# A helical minibinder against an Acidimicrobiales ATP-binding protein

The starting design is a 78-residue minibinder that lays its first two helices against a mostly helical face of an ATP-binding protein from Acidimicrobiales.

Target sequence: MVGERAATSIVLEADPAQVSHARRFVRLAAECDDPAVIDDLQLIVSELFTNAVEHGVADTVQIAVSQRNDDLSVTVDSRGPTPGVGPATRWRVADPDALNGRGLGIVRHLADELVVEHDGDAFVVTATLLLRPRAGT

Starting design: SEALNREEVRIQRLLARAADRQGTPEAFRDLVEAIKALQRAYYAVPPDRLMRFYARYEDRLARGEMSPDEFGRRVRAL

Structure prediction before any mutation:
């Protein structure tokens, strides 16, 4: 993973038994050594993955990590292998607090930014953590 | 293991219900801290010991007899 934006992804079965694999994936994909950020990231992906398993429409869930110098994003996509239309016409941004409050409530609390997009029952959630510089340390 | 992961998800949902029953910002904070402690325990505690821990408290959580704060304290004592 080199450069300003690096992205990796994994596809997991939509099954709660896979939750530890989701956590391992984001821990390994993130190029960050701050334990507090890694703890938050693992909790975020666990909640997003579990939410996708519970409420998604597909047998699989895709998780992607995207990292820039000043932020780290995780995207959990519950659409499955045949994604819906693109974001231009049918995808709608939802109020994150209006969807599955308990699961997204934790993510809303921890993430610096949260975007939820959906088309019917299919949804994609992106959570972003801002990386603070540790200058002088 | 698959069994440990399934039980973890079940326990976390019981904790969320316990926090919802209290309905305070403090209960939500306690929920977040308890889940973080569980996720650390997943890597630090032998799987059989963690499964016995879950079995010991699952019914108390389900019956509303244990708060997220109490559960979190017991996780950190593992």
């Amino acid at each position: 993973m080199v450069g300003e934006r690096a992205a990796t992804s994994i596809v997991l079965e939509a099954d709660p038994a896979q939750v530890s694999h989701a956590r391992r994936f984001v821990r390994l994909a993130a190029e960050c050594d701050d334990p507090a950020v890694i703890d938050d990231l693992q909790l975020i992906v666990s909640e997003l993955f579990t939410n996708a398993v519970e409420h998604g429409v597909a047998d699989t869930v895709q998780i992607a990590v995207s990292q820039r110098n000043d932020d780290l994003s995780v995207t959990v996509d519950s659409r499955g292998p045949t994604p819906g239309v693109g974001p231009a016409t049918r995808w709608r941004v939802a109020d994150p607090d209006a969807l599955n409050g308990r699961g997204l409530g934790i993510v809303r609390h921890l993430a610096d930014e949260l975007v939820v997009e959906h088309d019917g029952d299919a949804f994609v959630v992106t959570a972003t953590l801002l990386l603070r510089p540790r200058a002088g340390t | 293991s698959e069994a440990l992961n399934r039980e973890e998800v079940r326990i976390q949902r019981l904790l969320a219900r316990a926090a919802d029953r209290q309905g305070t910002p403090e209960a939500f904070r306690d929920l977040v801290e308890a889940i973080k402690a569980l996720q650390r325990a997943y890597y630090a505690v032998p799987p059989d010991r963690l499964m016995r821990f879950y079995a010991r408290y699952e019914d108390r959580l389900a019956r509303g007899e244990m708060s997220p704060d109490e559960f979190g304290r017991r996780v950190r004592a593992l």

Helix 1 runs past the target's D15 to S20 and forms salt bridges with target D15, R23 and E47. Helix 2 rests nonpolar side chains on target L43 and I106 and makes polar contacts nearby. All structures and outcomes here come from computer prediction, and none has been measured in an experiment.

## Both helices and the contact with target S20

What happens when the starting design takes E2->D and I35->L?

The pair is predicted to be beneficial and becomes the running best. Binder D2 touches target A17 as the glutamate did, while L35 keeps target L43 and also reaches I106. Binder Q39 gains contacts too, including hydrogen bonds to the target backbone. Leucine may bridge the nonpolar patch better, though neither replacement is tested alone.

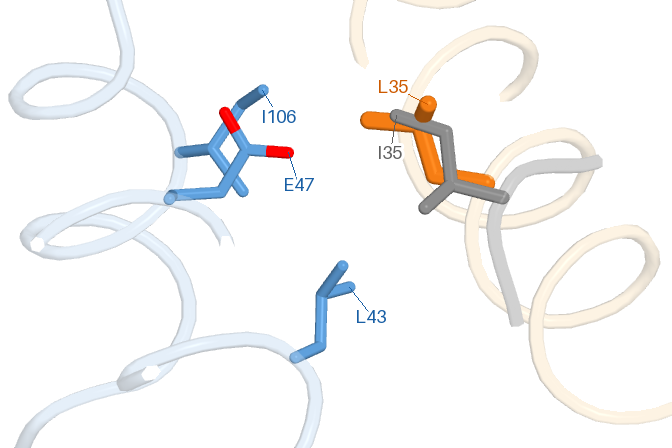
I35->L beside target L43, E47 and I106, with the old side chain in gray, the new one in orange and target residues in blue. Here and below, any dashes link polar atoms that lie close in one sampled model; the description keeps to bonds found in a majority of the models.

How does the running best respond to N5->K with F28->I?

This step is predicted to be strongly deleterious, and no reliable bound arrangement emerges. Binder N5 had hydrogen-bonded to target S20 and the backbone of A17, and F28 had covered target G105, I106 and H109. A long cation or a branched side chain could disturb these respective sites, but their effects cannot be separated.

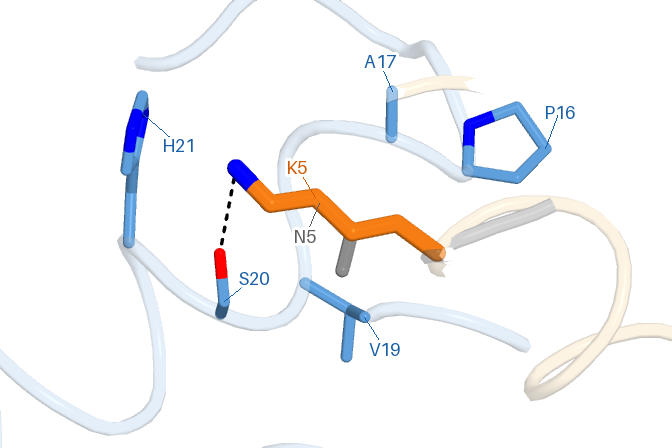
N5->K near target A17, V19 and S20.

What about N5->Y alone?

The prediction is strongly deleterious. Tyrosine still hydrogen-bonds to target S20 but loses V19 and the bond to the A17 backbone. Binder V9 leaves target P16, and new contacts appear with target R102, suggesting that the bulky ring shifts the binder.

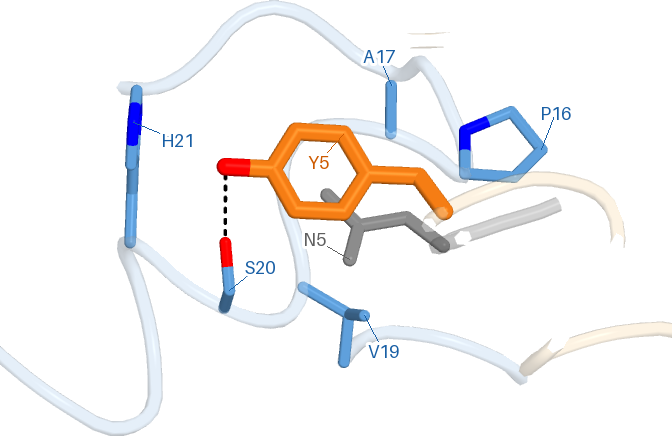
N5->Y with target A17, V19 and S20.

What comes of F28->W together with R40->V?

Together they are predicted to be deleterious. Tryptophan touches only target G105, giving up I106 and H109, and valine cannot keep the salt bridge to target D39. Either loss could matter, and new contacts elsewhere, such as binder V32 with target L110, apparently do not compensate.

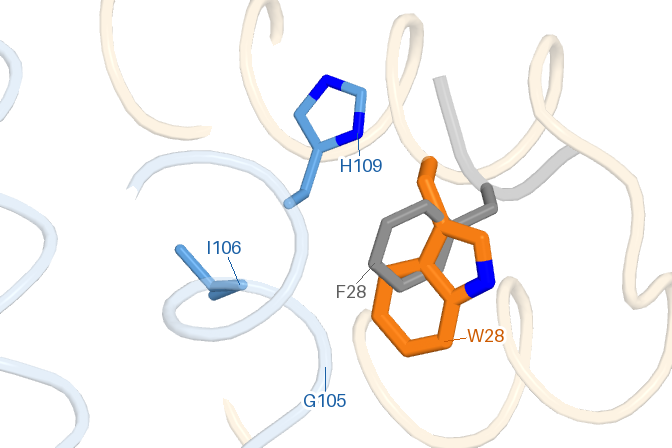
F28->W next to target G105, I106 and H109.

How does N5->V fare?

It is predicted to be strongly deleterious. Valine still lies against target A17 and V19 but cannot make asparagine's side-chain hydrogen bonds. Taken with the tyrosine result, this suggests that position 5 needs to be both compact and polar.

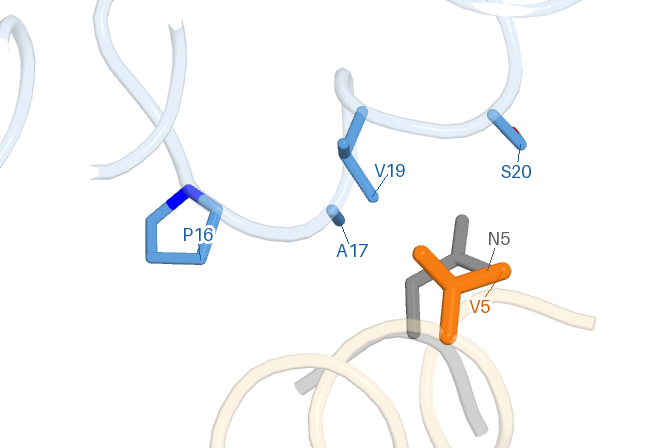
N5->V among target P16, A17, V19 and S20.

## The surface around target I106 and the flanking charges

What does F28->M do?

Methionine is predicted to be beneficial and joins the running best. It keeps target I106 and H109 while letting go of G105. No contact is added, so the contacts alone do not explain the gain; a flexible, unbranched chain may simply settle here more easily than a ring.

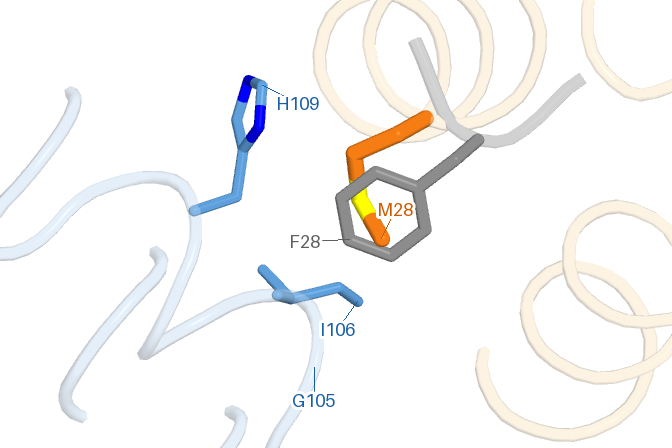
F28->M against target G105, I106 and H109.

What follows from E8->L plus L35->R?

The combination is predicted to be strongly deleterious, leaving the binder's placement uncertain. Leucine at position 8 cannot form the salt bridge with target R23, and arginine puts a charge where L35 met target L43 and I106. Either mismatch could be responsible.

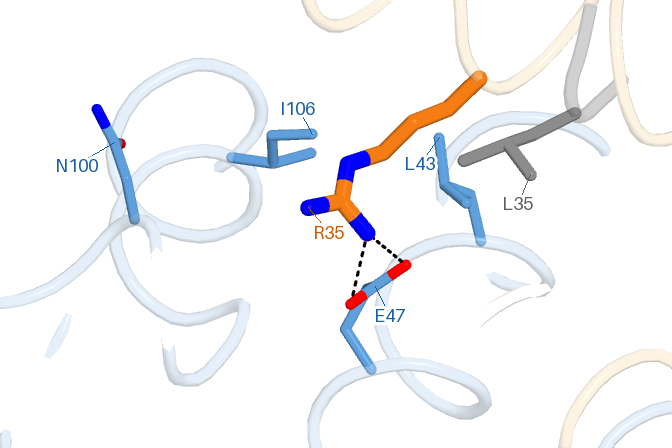
L35->R near target L43, E47 and I106.

And R6->A with M28->Y?

A strongly deleterious effect is predicted, again without a trustworthy complex. Alanine removes the charge that paired with target D15, while tyrosine brings a rigid, partly polar ring to target I106 and H109. The damage cannot be assigned to one of them.

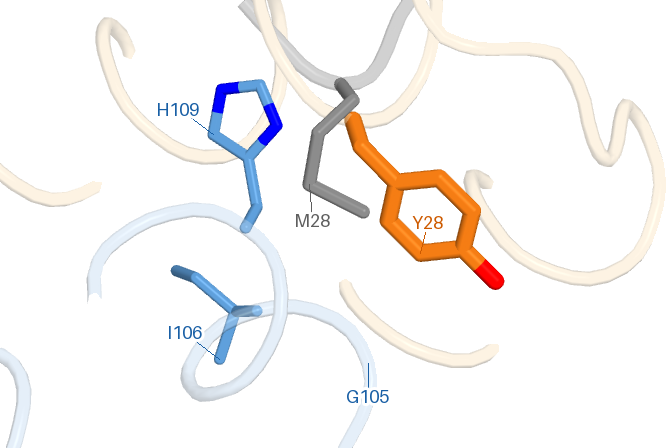
M28->Y beside target G105, I106 and H109.

## Target E47, T50 and E54 and the rim near R23

What is the effect of R13->Q and Y42->T?

This step is predicted to be deleterious. In the running best, binder R13 forms salt bridges with target E47 and E54; glutamine keeps contact with T50 but offers only a hydrogen bond to E54. Threonine loses tyrosine's contact with target S20 and merely grazes R23. Both positions seem to engage the target less well.

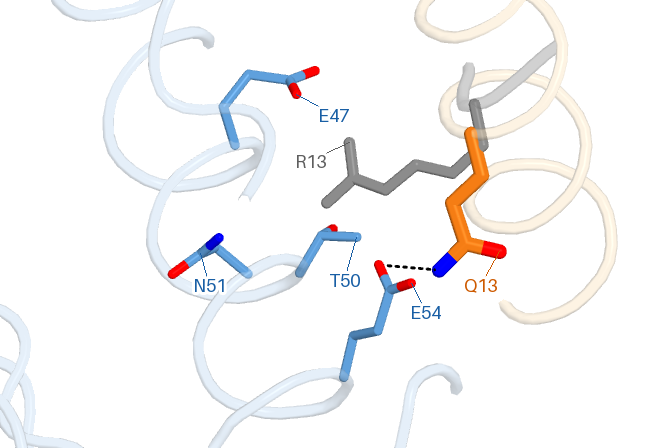
R13->Q facing target E47, T50 and E54.

How do R13->I and Y42->K compare with the running best?

They are predicted to be strongly deleterious. Isoleucine touches target T50 and E54 with no charge to offer the acids, and lysine puts a positive charge close to target R23. Lost attraction and added repulsion plausibly combine.

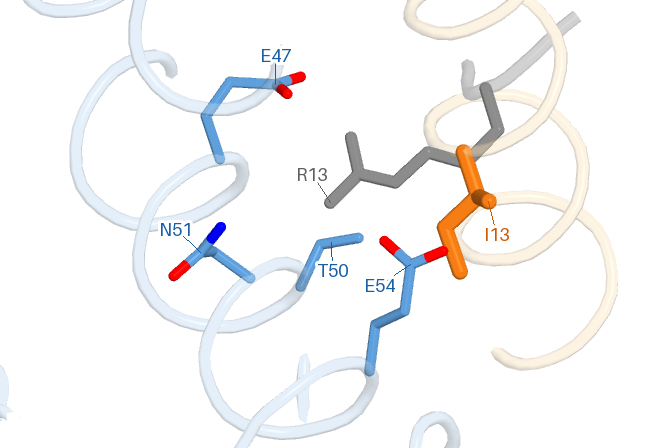
R13->I with target E47, T50 and E54.

Where do E8->I and L31->F lead?

The predicted result is strongly deleterious, with no dependable binding geometry. The salt bridge to target R23 is again removed, and a larger ring replaces the leucine resting on target I106. Crowding there is possible, but the lost charge could be enough.

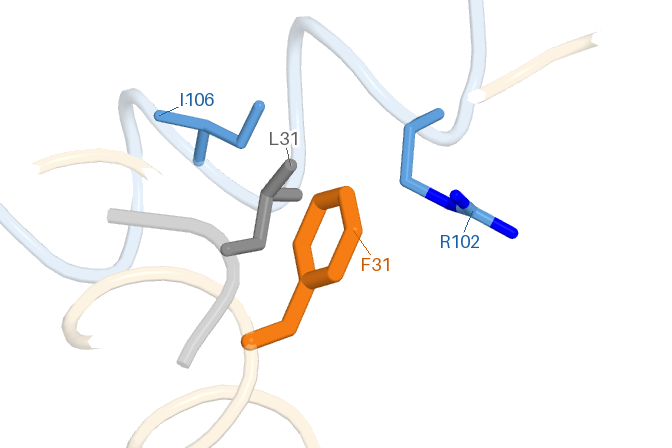
L31->F near target R102 and I106.

## Helix 1 along target D15 to R23

What changes with V9->E?

This replacement is predicted to be strongly deleterious. Valine sits among target P16, V19 and T50, whereas glutamate has only a hydrogen bond to T50. Binder N5 also loses target V19. A charged group appears ill suited to this largely nonpolar recess.

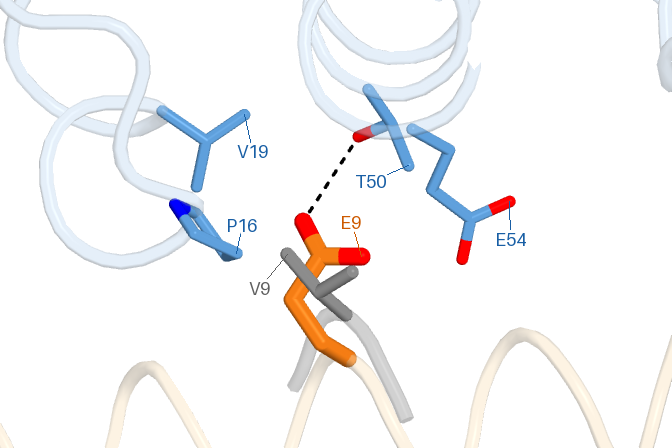
V9->E among target P16, V19, T50 and E54.

What do N5->D and Q39->E bring?

These two are predicted to be beneficial, and both enter the running best. Binder D5 stays compact and polar, trading the bond to the target's A17 backbone for one to the S20 backbone while keeping its other hydrogen bond to S20. Binder E39 gains a salt bridge with target R23 and a hydrogen bond to S46. Binder Q12 now bonds to target E47, and Y42 to target S20.

Aspartate often suits the first turn of a helix, where this part of the target lies, and glutamate complements arginine. The credit cannot be divided between them.

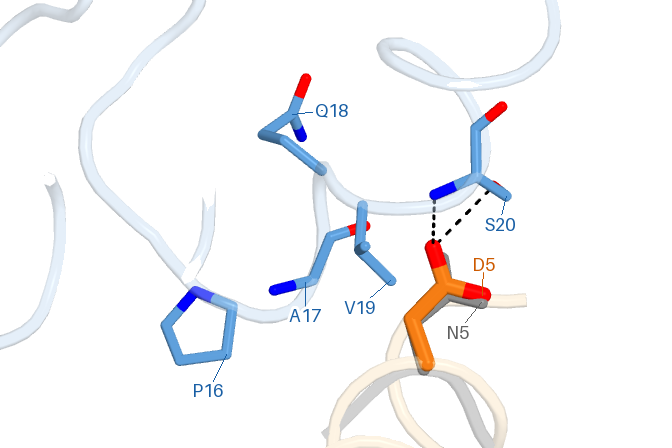
N5->D alongside target A17, Q18, V19 and S20.

How do R6->K and Q12->N turn out?

The pair is predicted to be about neutral, so the running best stands. Lysine loses the salt bridge with target D15 but lies against P16 and A17. Asparagine keeps the hydrogen bond to target E47 with less packing, and binder D5 adds a bond to the target's V19 backbone. The D15 salt bridge therefore looks dispensable in this setting.

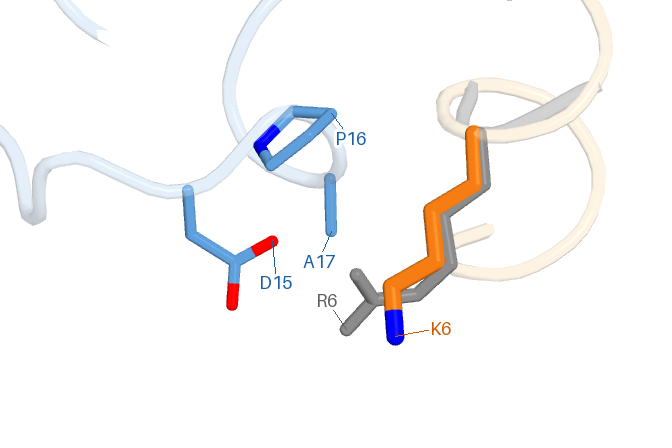
R6->K next to target D15, P16 and A17.

What if D5->N is combined with V9->Y?

The outcome is predicted to be strongly deleterious. Asparagine regains the target's A17 backbone but loses V19 and S20. Tyrosine leaves target V19 and extends to hydrogen-bond with E54, while binder Q12 loses target E47. Since earlier designs accommodated N5, the large ring is the likelier cause, though it is not isolated.

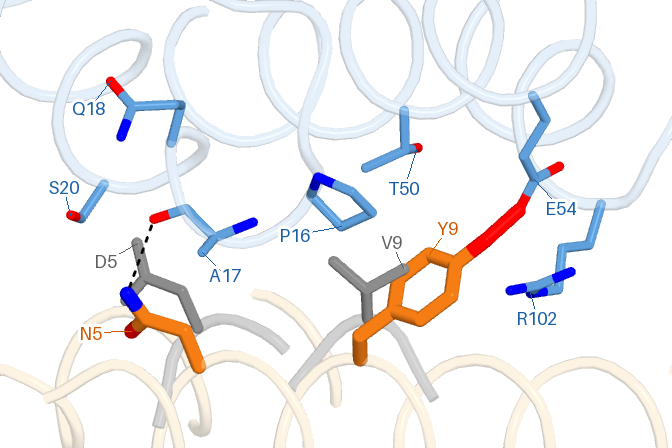
D5->N and V9->Y with target P16, A17, S20, T50 and E54.

What is the result of D2->N alongside E8->K?

Predicted to be strongly deleterious, this step yields no convincing placement. Binder D2 had only rested on target A17, whereas E8 had paired with target R23, which lysine would probably repel. That makes the charge reversal the more plausible cause.

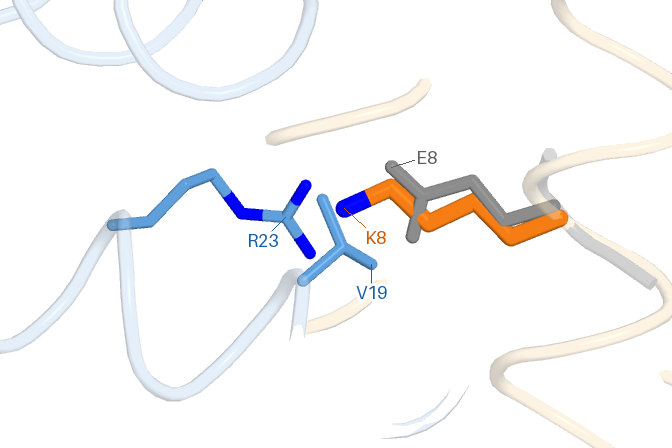
E8->K, laid onto the earlier design's pose, near target V19 and R23.

How is V9->I received?

Although it adds just one carbon, it is predicted to be strongly deleterious. Isoleucine keeps target V19 but loses P16 and T50. Binder Q12 also loses target E47, and E39 its bond to the target's L43 backbone. The recess seems so closely fitted to valine that extra bulk disturbs both helices.

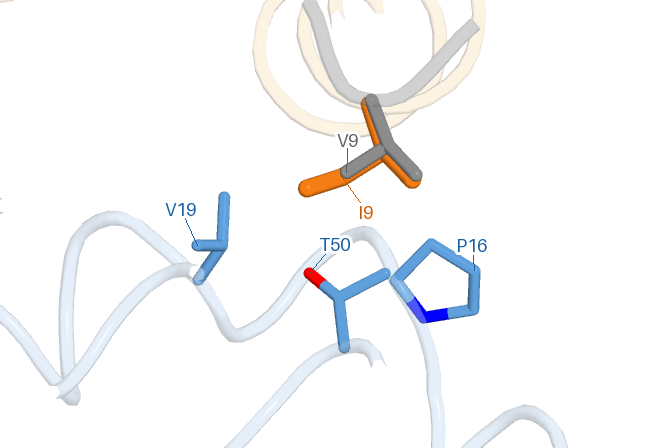
V9->I among target P16, V19 and T50.

## The whole interface

The best design overall carries E2->D, N5->D, F28->M, I35->L and Q39->E. It is predicted to be far better than the start, and its interface is modelled with confidence.

Final design: SDALDREEVRIQRLLARAADRQGTPEAMRDLVEALKALERAYYAVPPDRLMRFYARYEDRLARGEMSPDEFGRRVRAL

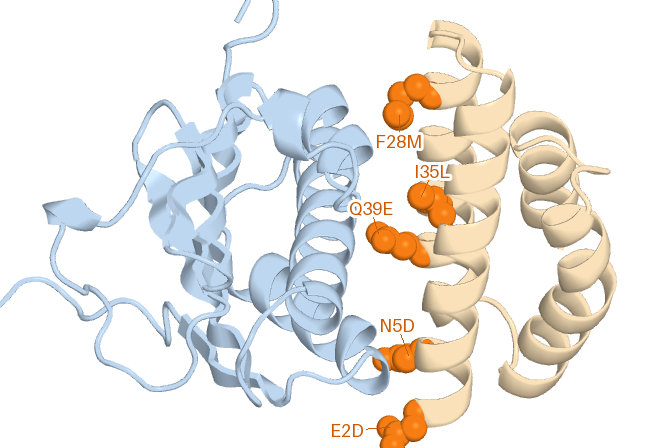
The final complex, with the target in pale blue, the binder in pale orange and side chains that differ from the start as orange spheres.

On helix 1, the predictions favor a compact hydrogen-bonding residue at position 5, with aspartate facing target S20 in the best design, and valine at position 9 among target P16, V19 and T50. On helix 2, they favor methionine at 28 and leucines at 31 and 35 over the surface formed by target L43, I106 and H109.

Around these, the predictions favor complementary charges: binder E8 and E39 toward target R23, R13 toward target E54, and K36 and R40 toward target D40 and D39. Binder Y42 adds a hydrogen bond to target S20. Support for these charges is less direct, since none was changed alone. Positions 6 and 12 appear to tolerate similar side chains.

The predictions argue against bulky or purely nonpolar residues at position 5 and anything larger than valine at 9. Less certainly, they disfavor large rings at 28 and 31, a charge at 35, and positive side chains near target R23.